The target was a peptidase A2 domain-containing protein from a Chloroflexota bacterium.

Target sequence: MAIVGYYKDDAPPAPYVYGEVYLPDLRLHGDIEFLVDTGADATSLMPDDMALIGVDISRIGRRYQKVDGVGGEARYKRTKAVLRFQDHDAFGHFQEFEIDIHLMAGREGQQLPSLLGRDILNECECTLDGVREGVALRRLTAGG

The site lay mostly on the target's strands, taking in Glu20 to Tyr22, Arg27 to Asp31, and Lys80, Val82, Arg84, Phe94, Glu96 and Glu98. Helical Pro24 and the loop residues Gly92 and His93 completed this mix of charged, aromatic and aliphatic surface. The binder was a 63-residue minibinder.

Starting binder sequence: MELEEVIVFYDAQKNELWIALRAKGSEKWSAMRVKLNDDGSVEVAESDREKLEAVIEYLRRNA

This is the structural model for those sequences.
Amino acid sequence: MAIVGYYKDDAPPAPYVYGEVYLPDLRLHGDIEFLVDTGADATSLMPDDMALIGVDISRIGRRYQKVDGVGGEARYKRTKAVLRFQDHDAFGHFQEFEIDIHLMAGREGQQLPSLLGRDILNECECTLDGVREGVALRRLTAGG
Amino acid sequence: MELEEVIVFYDAQKNELWIALRAKGSEKWSAMRVKLNDDGSVEVAESDREKLEAVIEYLRRNA
């Protein structure tokens, strides 16, 4: 079972996967391109992607939480999410993850990518091949 | 599968249904996507057919 991604021509090139996001508590949805980021504890939506799917973080009646990052502290809110990725080994099938996604506070227009973090990546055997520009995430089941 | 809650989103630009669903006795959500073709046919992923059947049953019972 494999999620297949690709490298983009960021500077330097960076690995991405494309997925469906469903936010049932917010009644919103959209297609999101995630940067594969082993440095991220949790999967997150960034302000530009939140704007694209219609999330207004200021109107969510939940408390901000804090996370430390490279640029200092960041603030976020959490919501239930279902993320779906096409299974490249079984056409017509999806790999589905139900998580608490982090909705990151910040300004729109900075073009920061949403992040696929270790909450999902730790369920996978991850291949990031910078030479062939290949991305594969193979979901593993414990004992299975 | 008996559902407790179903949320249907209609995407008019893509002419698609995006559906979030949660089974009775579960706190976990699942999802599916249905493409609505111009000729009246629908496309759903093979792995979502059981979910679609559950959604239809839910809608019949709660109509």

All structures described here, and every gain, loss or lack of change, came from computation rather than measurement. Each round tested a mutation in the parent sequence, meaning the best binder up to that point, and compared the two.

## Round 1: position 19

The variant p.Ile19Val was predicted to bind about as tightly as the parent sequence, which was retained. Binder Ile19, on the second strand, only grazed target Tyr22, and valine did the same. Both residues are β-branched, hydrophobic and comfortable in strands, so losing one carbon at the fringe of the interface probably disturbed little.

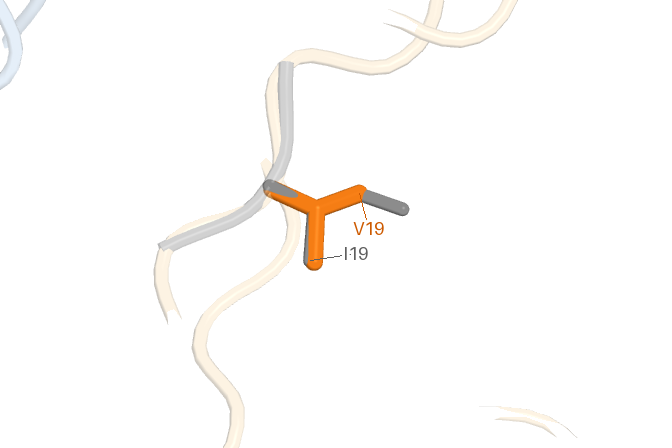
Close-up of p.Ile19Val with the old side chain gray and the new one orange; target residues, blue in these close-ups, are too distant to be drawn here. The close-ups each come from a single predicted structure, whose polar contacts are dashed; the discussion ignores those that don't recur across predictions.

## Round 2: position 18

With p.Trp18Arg, predicted binding became much weaker, and the mutation was discarded. Binder Trp18, also on the second strand, had lain against target Glu20, Tyr22, His29, Gly30 and Asp31. The arginine variant could not be placed on the target with confidence. A positive charge might seem suited to the acidic residues here, but a flexible arginine probably could not replace the broad, rigid face of the indole ring.

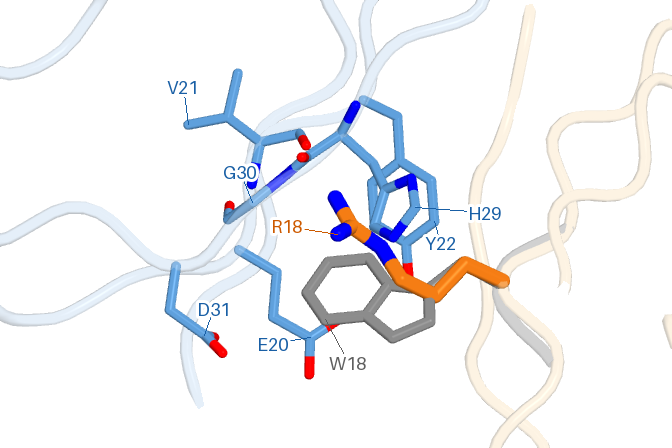
The p.Trp18Arg variant laid onto the parent's pose, with target Glu20, Tyr22, His29, Gly30 and Asp31.

## Round 3: position 51

Next came p.Lys51Asn, which was predicted to bind more weakly and was not kept. From the binder's first helix, Lys51 had formed a salt bridge with target Glu96 while sitting near the like charge of target Arg84. The shorter, neutral asparagine made no persistent contact with the target. The salt bridge was apparently worth more than any relief from repulsion.

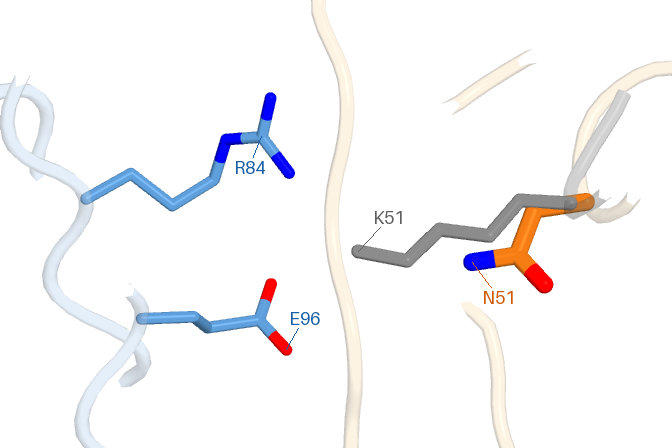
Close-up of p.Lys51Asn with target Arg84 and Glu96.

## Round 4: position 46

The mutation p.Glu46Ala left predicted binding essentially unchanged, so the parent sequence stood. Binder Glu46, in the first helix, made a backbone-to-backbone hydrogen bond with target Gly92, and alanine preserved it. Such a bond needs no side-chain atoms, which likely explains why the carboxylate was dispensable.

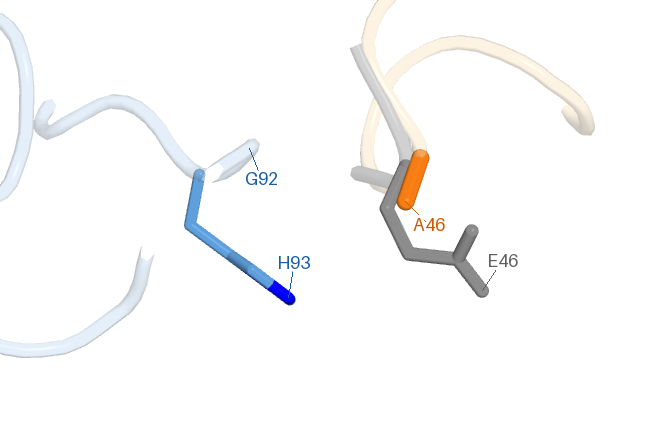
Close-up of p.Glu46Ala with target Gly92 and His93.

## Round 5: position 19

A binder carrying p.Ile19Pro was predicted to bind more weakly than the parent sequence and was set aside. Proline brushed target Tyr22 just as isoleucine had, so the contacts did not explain the loss. Unlike valine, however, proline lacks a backbone amide hydrogen and restricts backbone angles, so it may have distorted the binder's second strand.

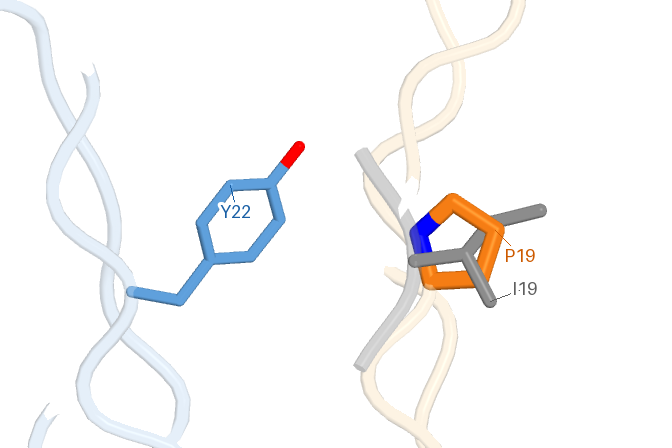
Close-up of p.Ile19Pro with target Tyr22.

## Round 6: position 29

For p.Trp29Lys, the prediction was much weaker binding, and the parent sequence stayed in place. Binder Trp29, in the loop before the third strand, had rested on target Pro24. With lysine there, no reliable pose emerged. Aromatic faces stack well against proline rings, and a slender, charged side chain was probably a poor substitute.

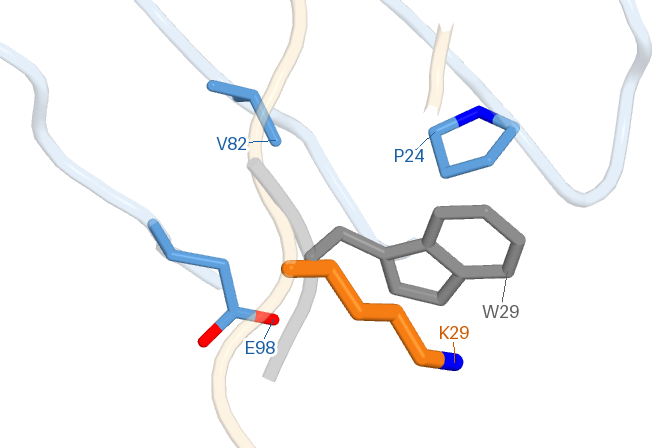
The p.Trp29Lys variant laid onto the parent's pose, with target Pro24, Val82 and Glu98.

## Round 7: position 29

At the same position, p.Trp29Met was predicted to bind far more weakly and was dropped. Methionine offered a nonpolar side chain where tryptophan had met target Pro24, yet the complex could not be modelled confidently. Together with the lysine result, this suggested that hydrophobicity alone was insufficient and that the size or flatness of the ring mattered.

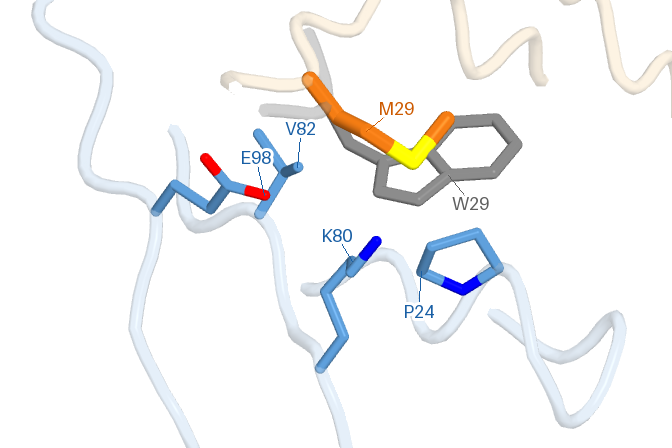
Close-up of p.Trp29Met with target Pro24, Lys80, Val82 and Glu98.

## Round 8: position 9

The variant p.Phe9Leu was predicted to bind much more tightly and became the parent sequence. On the binder's first strand, Phe9 had packed against target Arg27, Leu28 and His29, and leucine touched the same residues. The identity of these partners therefore did not account for the gain. One possibility is that a smaller, nonaromatic side chain settled against this stretch more easily than a rigid phenyl ring.

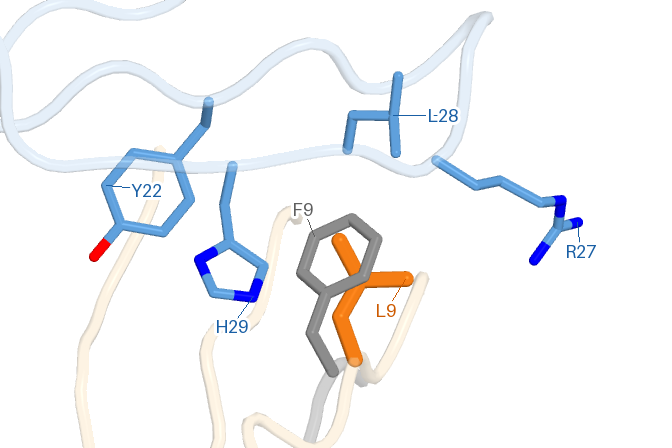
Close-up of p.Phe9Leu with target Tyr22, Arg27, Leu28 and His29.

## Round 9: position 31

Added to the Leu9 parent sequence, p.Ala31Gln weakened predicted binding sharply and was rejected. Binder Ala31, on the third strand, had nestled against target Tyr22 and Val82, while its backbone hydrogen-bonded to target Arg84 and Glu96. The glutamine variant had no dependable pose. A space suited to a methyl group probably could not hold a longer, polar side chain without pushing those backbone bonds apart.

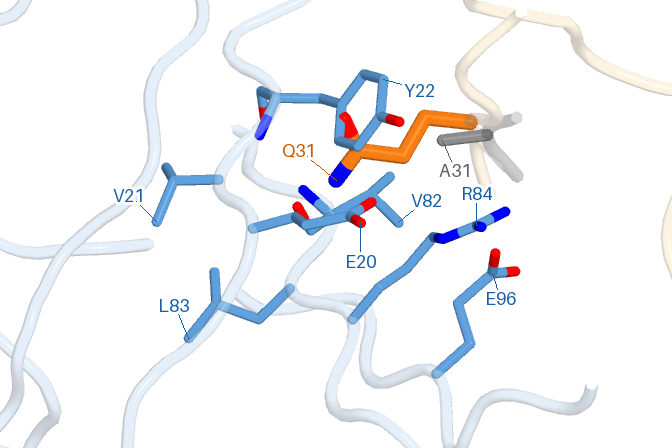
The p.Ala31Gln variant laid onto the parent's pose, with target residues including Tyr22, Val82, Arg84 and Glu96.

## Round 10: position 18

The mutation p.Trp18Phe gave a binder predicted to bind much more weakly, and it went no further. Binder Trp18 had spanned target Glu20, Tyr22 and His29 through Asp31, whereas the phenylalanine variant could not be positioned with confidence. Phenylalanine is aromatic but lacks tryptophan's fused ring system and ring NH. Since arginine had also lost the pose, this patch seemed to need the full indole.

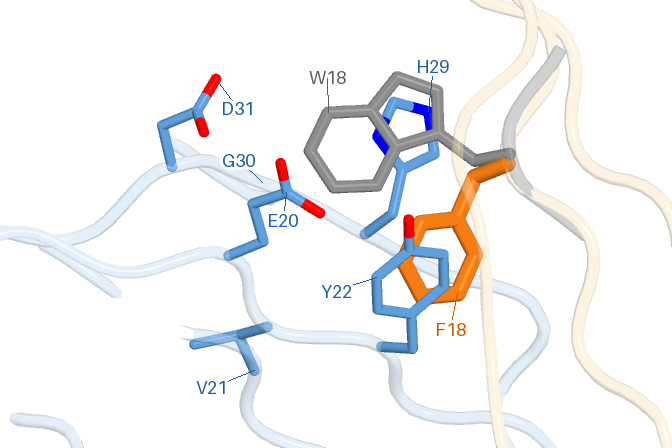
The p.Trp18Phe variant laid onto the parent's pose, with target Glu20, Tyr22, His29, Gly30 and Asp31.

## Round 11: position 51

When p.Lys51Asn was tried in the Leu9 parent sequence, it was predicted to bind far more weakly and was not adopted. Binder Lys51 had still been paired with target Glu96, close to target Arg84, but this time its replacement left no trustworthy pose at all. Both tests pointed to the value of the salt bridge, though the contacts did not reveal why the penalty was larger here.

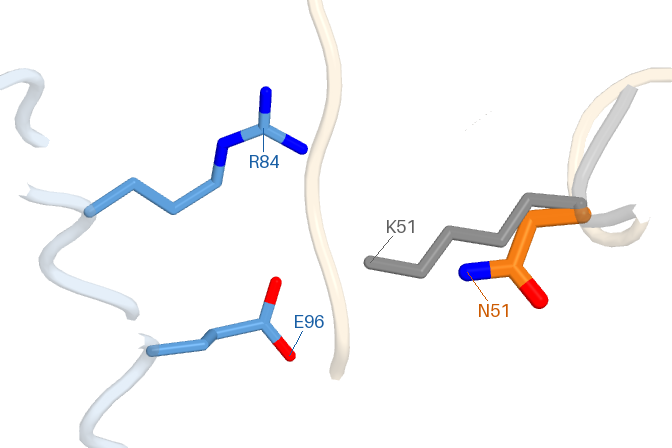
The p.Lys51Asn variant laid onto the parent's pose, with target Arg84 and Glu96.

## Round 12: position 46

Weaker binding was predicted for p.Glu46Arg, leaving the parent sequence as it was. In this background, binder Glu46 only skimmed target Gly92 and His93, whereas arginine made the backbone-to-backbone hydrogen bond with Gly92. Gaining a bond could hardly explain the loss. Because alanine had been tolerated, the added bulk or positive charge was a likelier cause than removal of the acid.

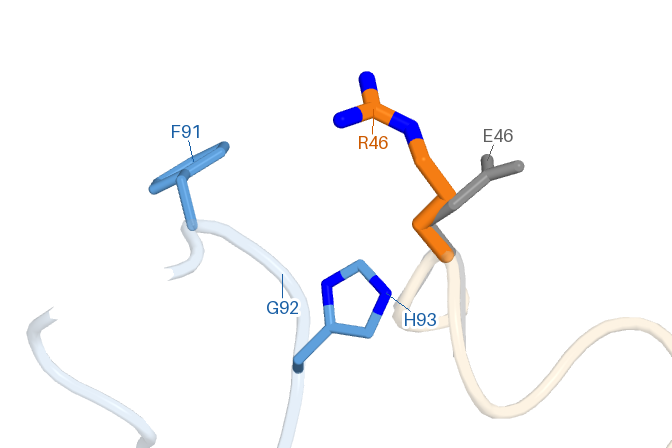
Close-up of p.Glu46Arg with target Phe91, Gly92 and His93.

## Round 13: position 9

With p.Leu9Met, the binder was predicted to bind far more tightly, and this variant took over as the parent sequence. Methionine lay against target Arg27, Leu28 and His29, as leucine and phenylalanine had, so a change of partners was again not the explanation. The progression from a ring to a branched chain to an unbranched one suggested that flexibility helped a hydrophobic side chain follow this surface.

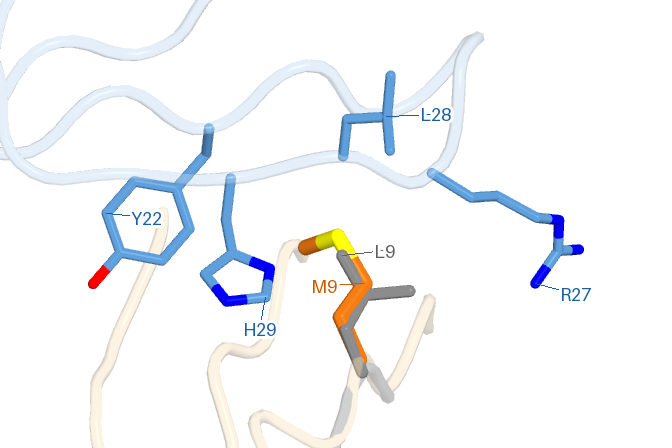
Close-up of p.Leu9Met with target Tyr22, Arg27, Leu28 and His29.

## Round 14: position 32

In the Met9 parent sequence, p.Met32Leu led to much weaker predicted binding and was not carried forward. Binder Met32, on the third strand, had hydrogen-bonded through its backbone to target Tyr22. The leucine variant yielded no convincing pose. Leucine has the same backbone groups, so that contact alone did not explain the result. Its branching may have upset the local packing that held the strand in position.

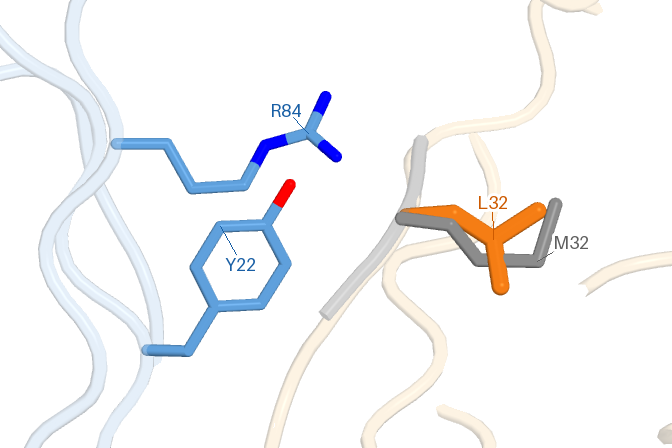
The p.Met32Leu variant laid onto the parent's pose, with target Tyr22 and Arg84.

## Round 15: position 46

Tested in the Met9 parent sequence, p.Glu46Ala was predicted to bind with roughly the same strength, and glutamate was retained. Here binder Glu46 had the backbone hydrogen bond to target Gly92, while alanine made only a glancing contact with that residue. Across the rounds at this position, the bond came and went without tracking the outcome, which suggested that it contributed little.

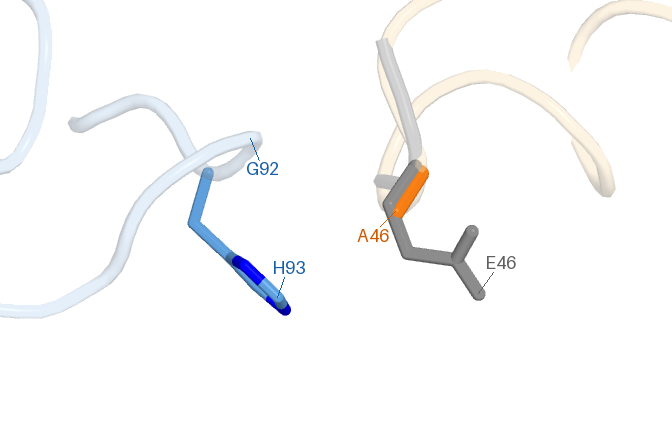
Close-up of p.Glu46Ala with target Gly92 and His93.

## Round 16: position 33

The variant p.Arg33Pro was predicted to bind much more weakly, so the parent sequence was kept. From the binder's third strand, Arg33 had packed against target Glu20 and formed salt bridges with both Glu20 and Asp31. No credible pose was found with proline. The mutation removed a well-matched charge and put a poor strand former beside the backbone contacts of binder Ala31 and Met32, and either change could have been responsible.

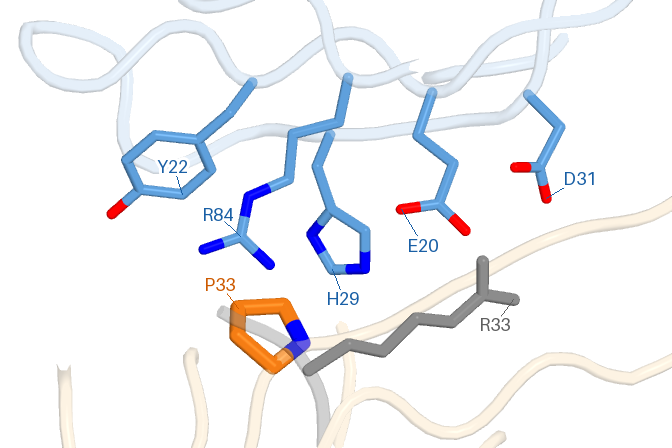
The p.Arg33Pro variant laid onto the parent's pose, with target Glu20, Tyr22, His29, Asp31 and Arg84.

## The resulting design

The best design came from round 13 and differed from the start only by p.Phe9Met, reached by way of leucine. It was predicted to bind much more tightly than the starting binder, with a confidently modelled interface.

Final binder sequence: MELEEVIVMYDAQKNELWIALRAKGSEKWSAMRVKLNDDGSVEVAESDREKLEAVIEYLRRNA

In this model, binder Asp11 also hydrogen-bonded to target His29, and binder Ala20 touched target Pro24. Binder Trp29 reached beyond Pro24 to target Lys80 and Glu98, making a backbone hydrogen bond to the latter.

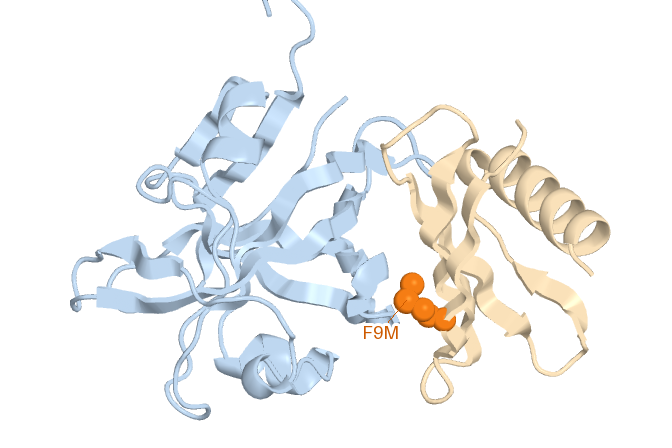
The whole final complex, with the target pale blue, the binder pale orange and the side chain that differs from the start as orange spheres.

## What the target wanted from a binder

The predictions favored a flexible hydrophobic side chain at binder position 9, against target Arg27 to His29, with methionine ahead of leucine and leucine ahead of phenylalanine. They favored tryptophan at binder position 18, over the patch around target Tyr22 and His29, and at position 29, on target Pro24. On the binder's third strand, they preferred small Ala31, facing target Tyr22 and Val82, and unbranched Met32.

The models also favored long, positive side chains opposite the target's acids: binder Arg33 for Glu20 and Asp31, and binder Lys51 for Glu96. Salt bridges from binder Lys14 to target Asp31 and from binder Asp48 to target Arg84 were present but untested.

Valine at binder position 19 and alanine at 46 made little difference to predicted binding. The changes to avoid, on these predictions, were replacing either interface tryptophan with a smaller or charged residue, crowding position 31, putting leucine at 32, removing the charge at 51, placing arginine at 46, and introducing proline at strand positions 19 or 33.